# Substitutions in a nanobody against a bacterial pseudouridine synthase

We began with a nanobody of 119 residues that had no well-defined position on its target. That target was a bacterial pseudouridine synthase, an enzyme that converts uridine in RNA to pseudouridine. All structures, and all verdicts on whether a change helped, hurt or made no difference, were computed rather than measured.

The target sequence: MRLNAYLARAGVASRRKADELIKTGRVTVNGEPGQLNTFVEKRDRVELDGKPLARQPLAYVLLHKPAGVVTTASDPNGRPTVVELVSDHKTRLVPVGRLDADTTGALLLTNDGDLAHRLAHPRYEVEKIYEAEVEGEPSDDALRQLEQGVELDDGRTAPARARRLAPSRIELEIHEGKKHQVKRMLAAVGHPVVRLHRGRYAGLTLKGLGPGESRELTGAEVERLRSPRAS

The starting nanobody: EVQLVESGGGLVQAGGSLRLFCAASGFISTRDSMAWLRQAPGKRREWVALILPDGTKLYAKSVKDRFTISRDNAKNTVSLQMNSLKPEDTAIYFCAKIEITPGKIIESWGQGTQVTVSS

Residues are numbered sequentially along each chain, without an antibody numbering scheme, and CDR1, CDR2 and CDR3 are the binder's three variable loops. Each mutant was made from the running best, initially the starting design, and compared with it.

1. I100H, in CDR3, was predicted to leave affinity for the target about where it was. The substitution exchanged a branched hydrocarbon for a polar ring capable of hydrogen bonding. Neither version could be placed reliably on the target, so there were no contacts to interpret, and Ile100 stayed.

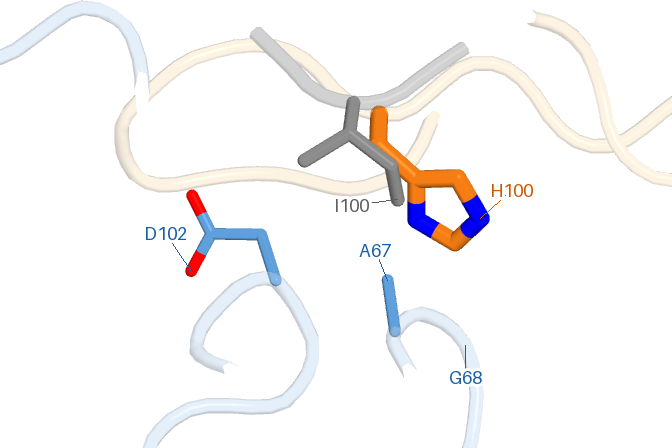
I100H beside target Ala67, Gly68 and Asp102, with the old side chain in gray, the new one in orange and the target's residues in blue. In every panel, a dashed line is a polar contact in that particular model; the text counts only contacts that most of the models share.

2. With L58M in place in CDR2, the binder was predicted to underperform the running best. Methionine is hydrophobic like leucine, but unbranched and more flexible. The pose was uncertain before and after, so we could only infer that a greasy side chain was not enough here.

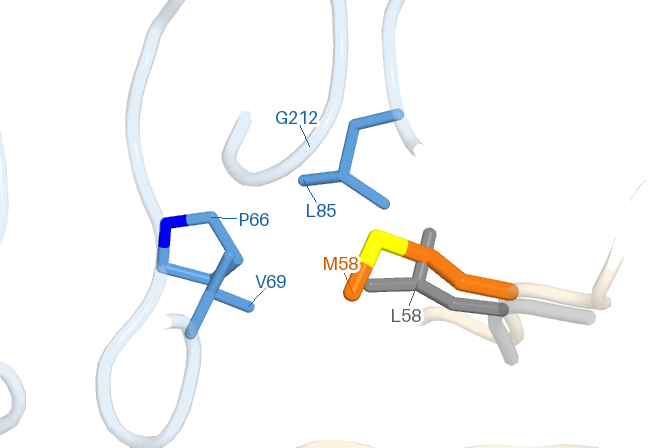
L58M, shown with target Pro66, Val69, Leu85 and Gly212.

3. Relative to the running best, T56E was expected to bind worse. This CDR2 substitution replaced a short, neutral side chain with a longer, negatively charged one. Without a dependable pose for either design, the effects of length and charge could not be told apart, and Thr56 was retained.

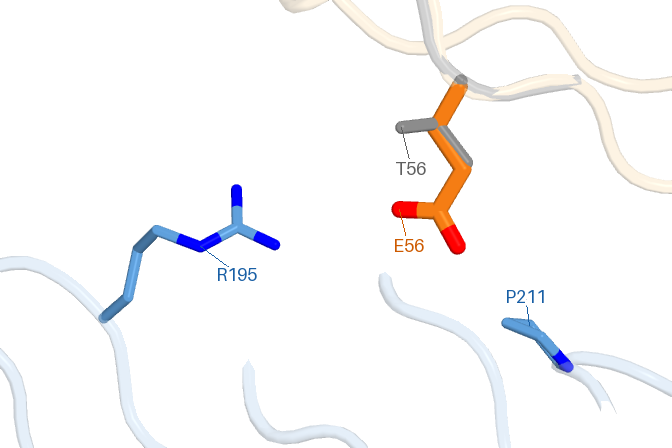
T56E near target Arg195 and Pro211, with the old binder laid onto the new pose.

4. L58S, compared with the running best, was predicted to reduce affinity. Serine removed most of this CDR2 side chain and left a small hydroxyl group. A loss of nonpolar surface was a plausible reason, although neither design sat definitely enough to show what that surface might have covered.

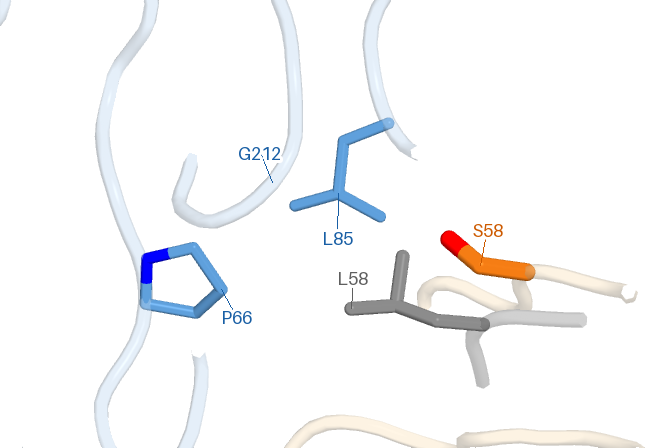
L58S, shown with target Pro66, Leu85 and Gly212.

5. With L58Y in place, the binder fell behind the running best in predicted binding. Tyrosine brought a bulky aromatic ring to the same CDR2 position, and the pose remained unresolved. Smaller, larger and more flexible residues had now all lost to leucine, which suggested a preference for its particular size and shape.

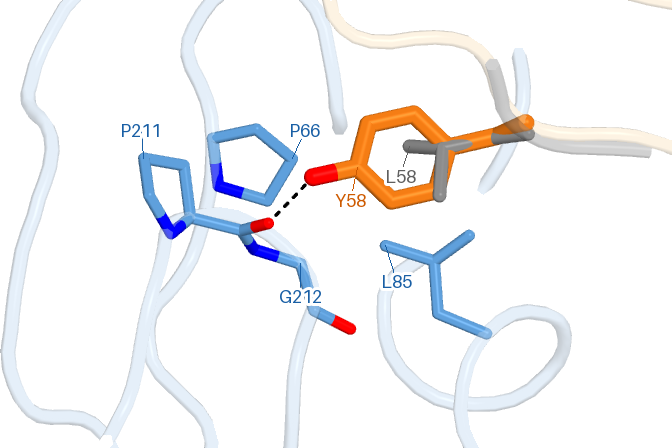
L58Y among target Pro66, Leu85, Pro211 and Gly212.

6. Relative to the running best, D54L was expected to bind about the same. It removed a negative charge from CDR2 and put a hydrophobic group in its place. Neither design offered trustworthy contacts to explain why so marked a chemical change mattered so little, and Asp54 stayed.

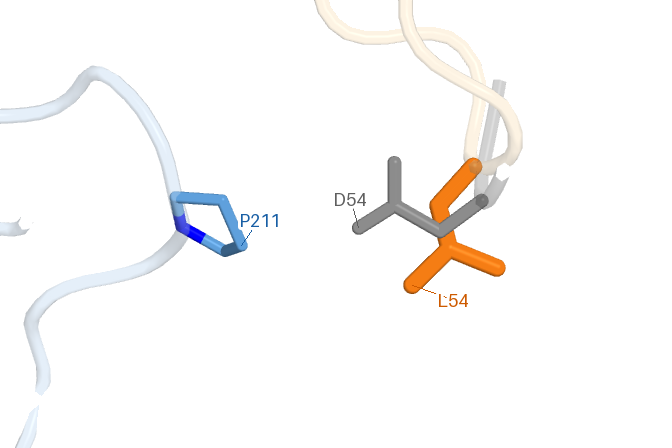
D54L, shown with target Pro211.

7. D54P, compared with the running best, was predicted to roughly preserve affinity. Proline restricts the backbone and lacks an amide hydrogen, so it can disrupt a loop. The binder's placement was still uncertain, but two neutral results suggested that this design depended little on the aspartate. The starting sequence remained the running best.

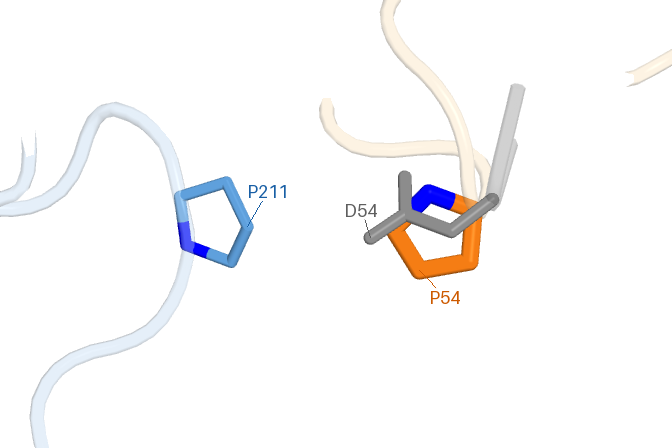
D54P, shown with target Pro211.

8. With R31W in place in CDR1, the binder roughly matched the running best in predicted binding. A flexible, positively charged side chain gave way to a large aromatic one. With no settled pose on either side of the comparison, neither residue could be assigned a partner on the target, and Arg31 was kept.

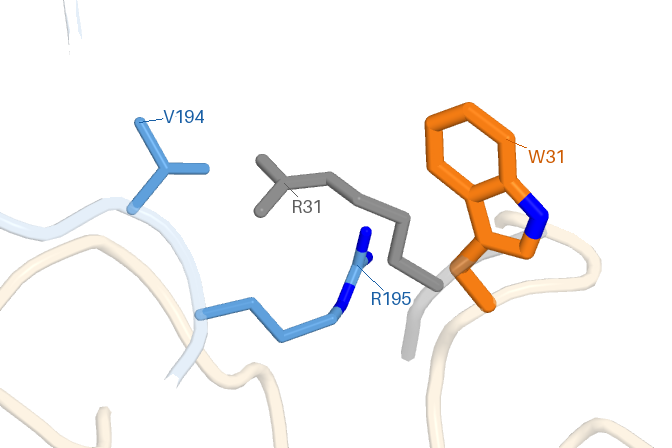
R31W beside target Val194 and Arg195.

9. Relative to the running best, I105L in CDR3 was expected to bind better, and it was carried forward. The binder now took up a defined pose, with its Leu105 resting against Ala101 in a target loop. Leucine and isoleucine have the same atoms, but leucine branches one carbon farther from the backbone. The gain therefore probably came from shape, either through a better fit against the small alanine or through a change in how CDR3 could lie.

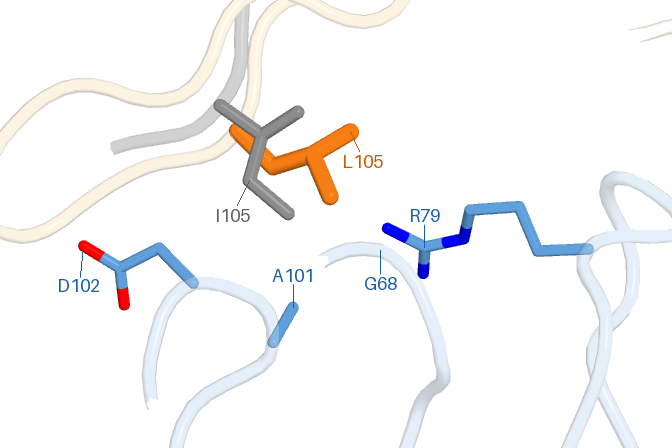
I105L among target Gly68, Arg79, Ala101 and Asp102.

10. L52M, compared with the new running best, was predicted to reduce affinity. The binder's Leu52, in CDR2, had lain against target Pro66, whose ring offers a small nonpolar surface. With methionine, the pose became uncertain again. A compact, branched side chain may have suited that ring better than a flexible one, which gives up more freedom when held in place.

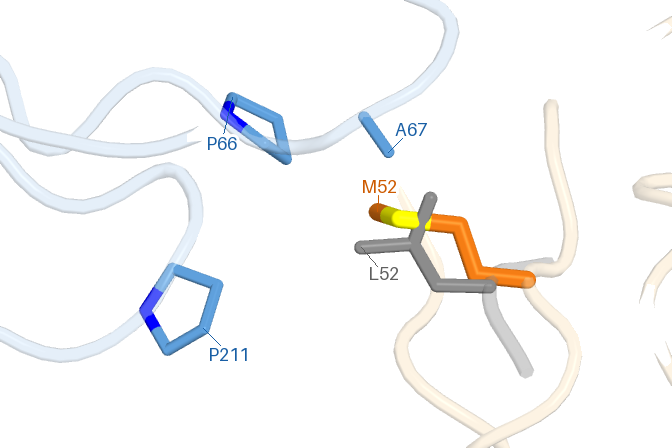
L52M, shown with target Pro66, Ala67 and Pro211.

11. With L58I in place, the binder was predicted to underperform the running best. Its Leu58 had been in contact with target Pro66 and Gly212, whereas the isoleucine mutant could not be positioned with confidence. Glycine has no side chain, so a residue packing there meets the target's backbone directly. Moving the branch point may have spoiled that close fit, in keeping with the earlier losses for methionine, serine and tyrosine.

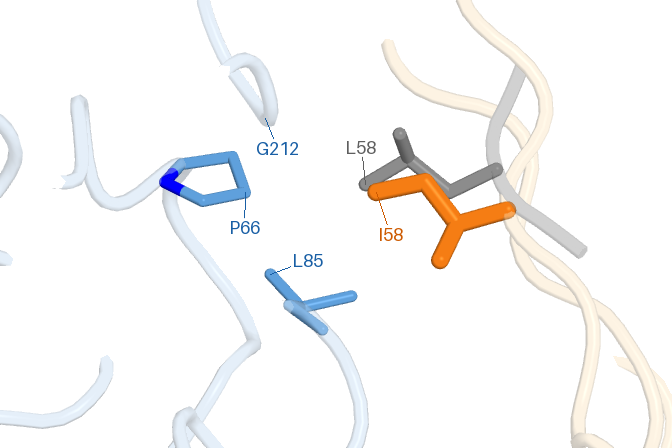
L58I beside target Pro66, Leu85 and Gly212.

12. Relative to the running best, L52K was expected to bind far worse. Where the binder's leucine had covered target Pro66, the lysine mutant had no reliable pose. A charged amino group is costly to remove from water, and a proline ring offers nothing in compensation. That could explain why lysine did more harm here than methionine, which at least remained nonpolar.

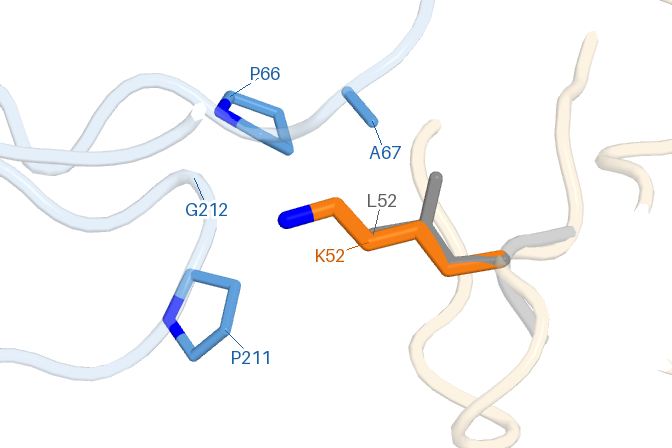
L52K near target Pro66, Ala67, Pro211 and Gly212, with the mutant laid onto the earlier design's pose.

13. L58K, compared with the running best, was predicted to lower affinity. The defined pose was lost, and with it any evidence of packing against target Pro66 and Gly212. Charge probably suited that patch poorly, but uncharged replacements had also lost ground. The simplest reading across all of them was that the site favored both leucine's shape and its nonpolar character.

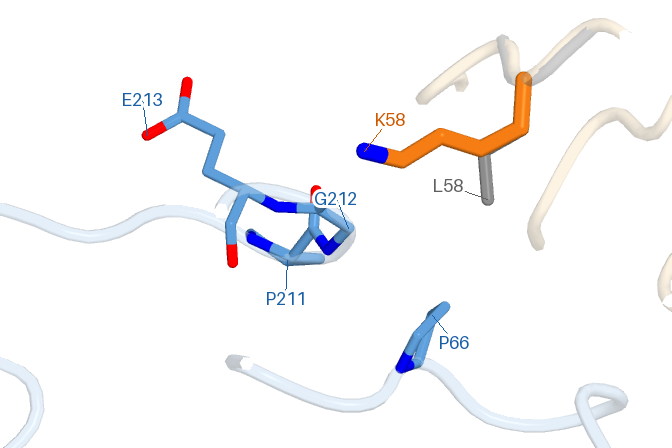
L58K near target Pro66, Pro211, Gly212 and Glu213, with the mutant laid onto the earlier design's pose.

14. With P102R in place in CDR3, the binder was predicted to outperform the running best by a wide margin, and the substitution was kept alongside I105L. Proline had only grazed target Val193, and arginine made similarly light contact with target Glu135, Val193 and Val194. The clearer changes lay elsewhere. The binder's Gly103 gained a hydrogen bond from its backbone to that of target Val194, in a strand. Binder Leu52 also picked up packing against target Pro211, and binder Leu105 against target Asp102. Removing proline's constraint may have let CDR3 settle along the strand, seating the whole nanobody better. Attraction to target Glu135 might have helped too, although no salt bridge appeared.

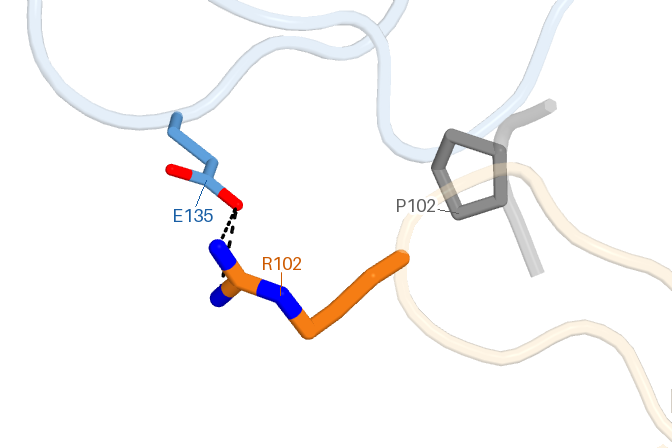
P102R near target Glu135, with the old binder laid onto the new pose.

15. Relative to the running best, R31W was now expected to bind far worse. The binder's Arg31 had packed against target Arg195 despite their like charges, which arginines can do because their flat ends and long stems can lie alongside each other. Tryptophan removed any repulsion but made no lasting contact with the target, so Arg31 stayed. The same substitution had been neutral in the eighth mutant, perhaps because a binder without a settled pose had little contact there to lose.

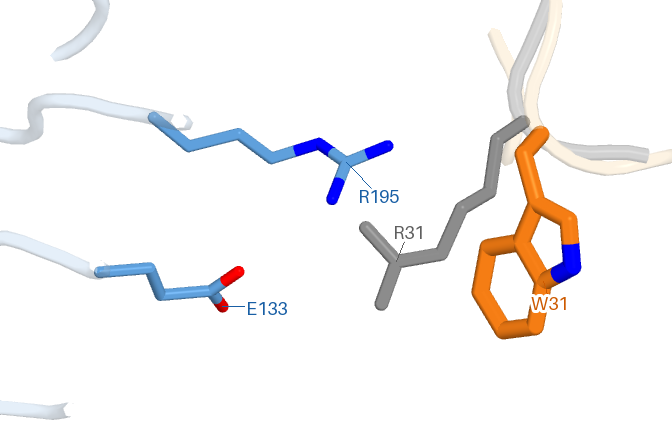
R31W beside target Glu133 and Arg195.

16. I100V, compared with the running best, was predicted to enhance affinity, and it too was carried forward. In CDR3, Ile100 had packed against target Ala67, Asp102 and Arg195. Valine, smaller by one carbon, gave up the alanine contact, kept the others and added a backbone hydrogen bond to target Arg195. Nearby, binder Gly103 gained a backbone hydrogen bond to target Lys183, and binder Leu105 reached target Gly68. The smaller side chain plausibly let the loop draw closer, trading a little local packing for a better fit along its length.

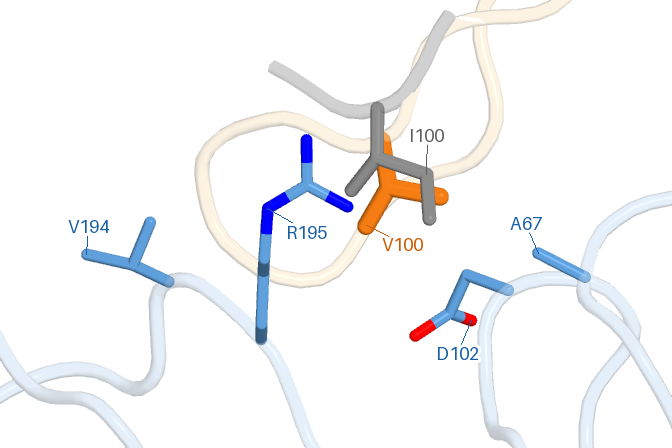
I100V among target Ala67, Asp102, Val194 and Arg195.

17. With R102K in place, the binder was predicted to roughly match the running best, so Arg102 was retained. Like arginine, lysine merely brushed target Glu135, Val193 and Val194. Arginine's particular end group therefore seemed unnecessary at this CDR3 position. Both residues are positive and both free the backbone from proline's ring, so the comparison left open which property mattered more.

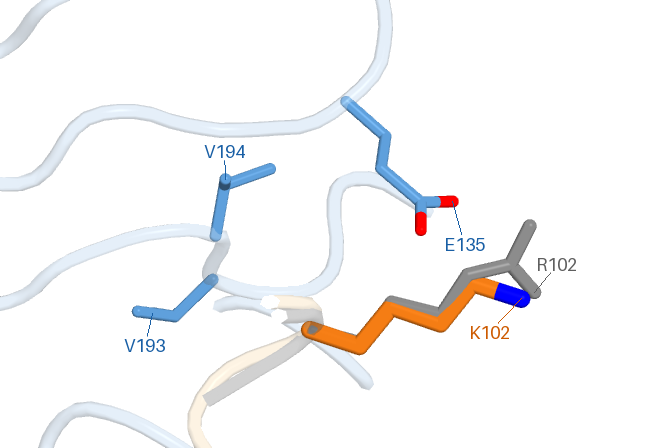
R102K beside target Glu135, Val193 and Val194.

The best design overall was I100V/P102R/I105L. It was predicted to bind far better than the starting nanobody, and its interface was modelled with confidence.

Its sequence: EVQLVESGGGLVQAGGSLRLFCAASGFISTRDSMAWLRQAPGKRREWVALILPDGTKLYAKSVKDRFTISRDNAKNTVSLQMNSLKPEDTAIYFCAKIEVTRGKLIESWGQGTQVTVSS

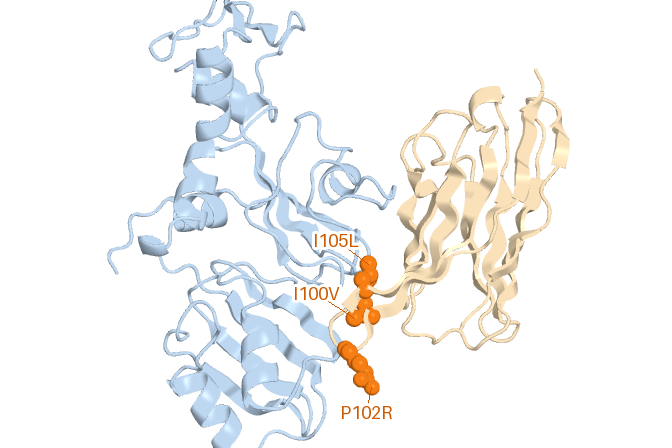
The whole final complex, with the target in pale blue, the binder in pale orange and the side chains of I100V/P102R/I105L as orange spheres.

So what did this target want from a binder? In CDR3, the predictions favored well-fitted aliphatic side chains and a backbone available for hydrogen bonding. That meant a small valine at 100, against target Asp102 and Arg195, and leucine at 105, against target Gly68, Ala101 and Asp102. Between them, arginine or lysine was favored over proline at 102, while the backbone of Gly103 bonded to target Lys183 and to the backbone of target Val193 and Val194.

In CDR2, the predictions favored leucine at both 52 and 58. In the final model, the first covered target Pro66 and Pro211, and the second target Leu85 and Gly212. In CDR1 they favored arginine at 31, which in that model formed a salt bridge with target Glu133, possibly offsetting the like charge of its packing partner, target Arg195.

The framework took part as well, although no substitution tested its contribution. The binder's Trp47 lay against target Arg79, Pro80 and Glu84, with a hydrogen bond to that glutamate and another between its own backbone and that of target Gly78. The binder's Lys64 formed a salt bridge with target Asp88.

The predictions argued against replacing either CDR2 leucine, even with a close relative, and most strongly against lysine at 52. They also disfavored glutamate at 56, for reasons the structures did not reveal, and tryptophan at 31 once the binder had a defined pose. Above all, they favored exact side-chain shape over general hydrophobicity, together with a CDR3 able to lay its backbone against the target.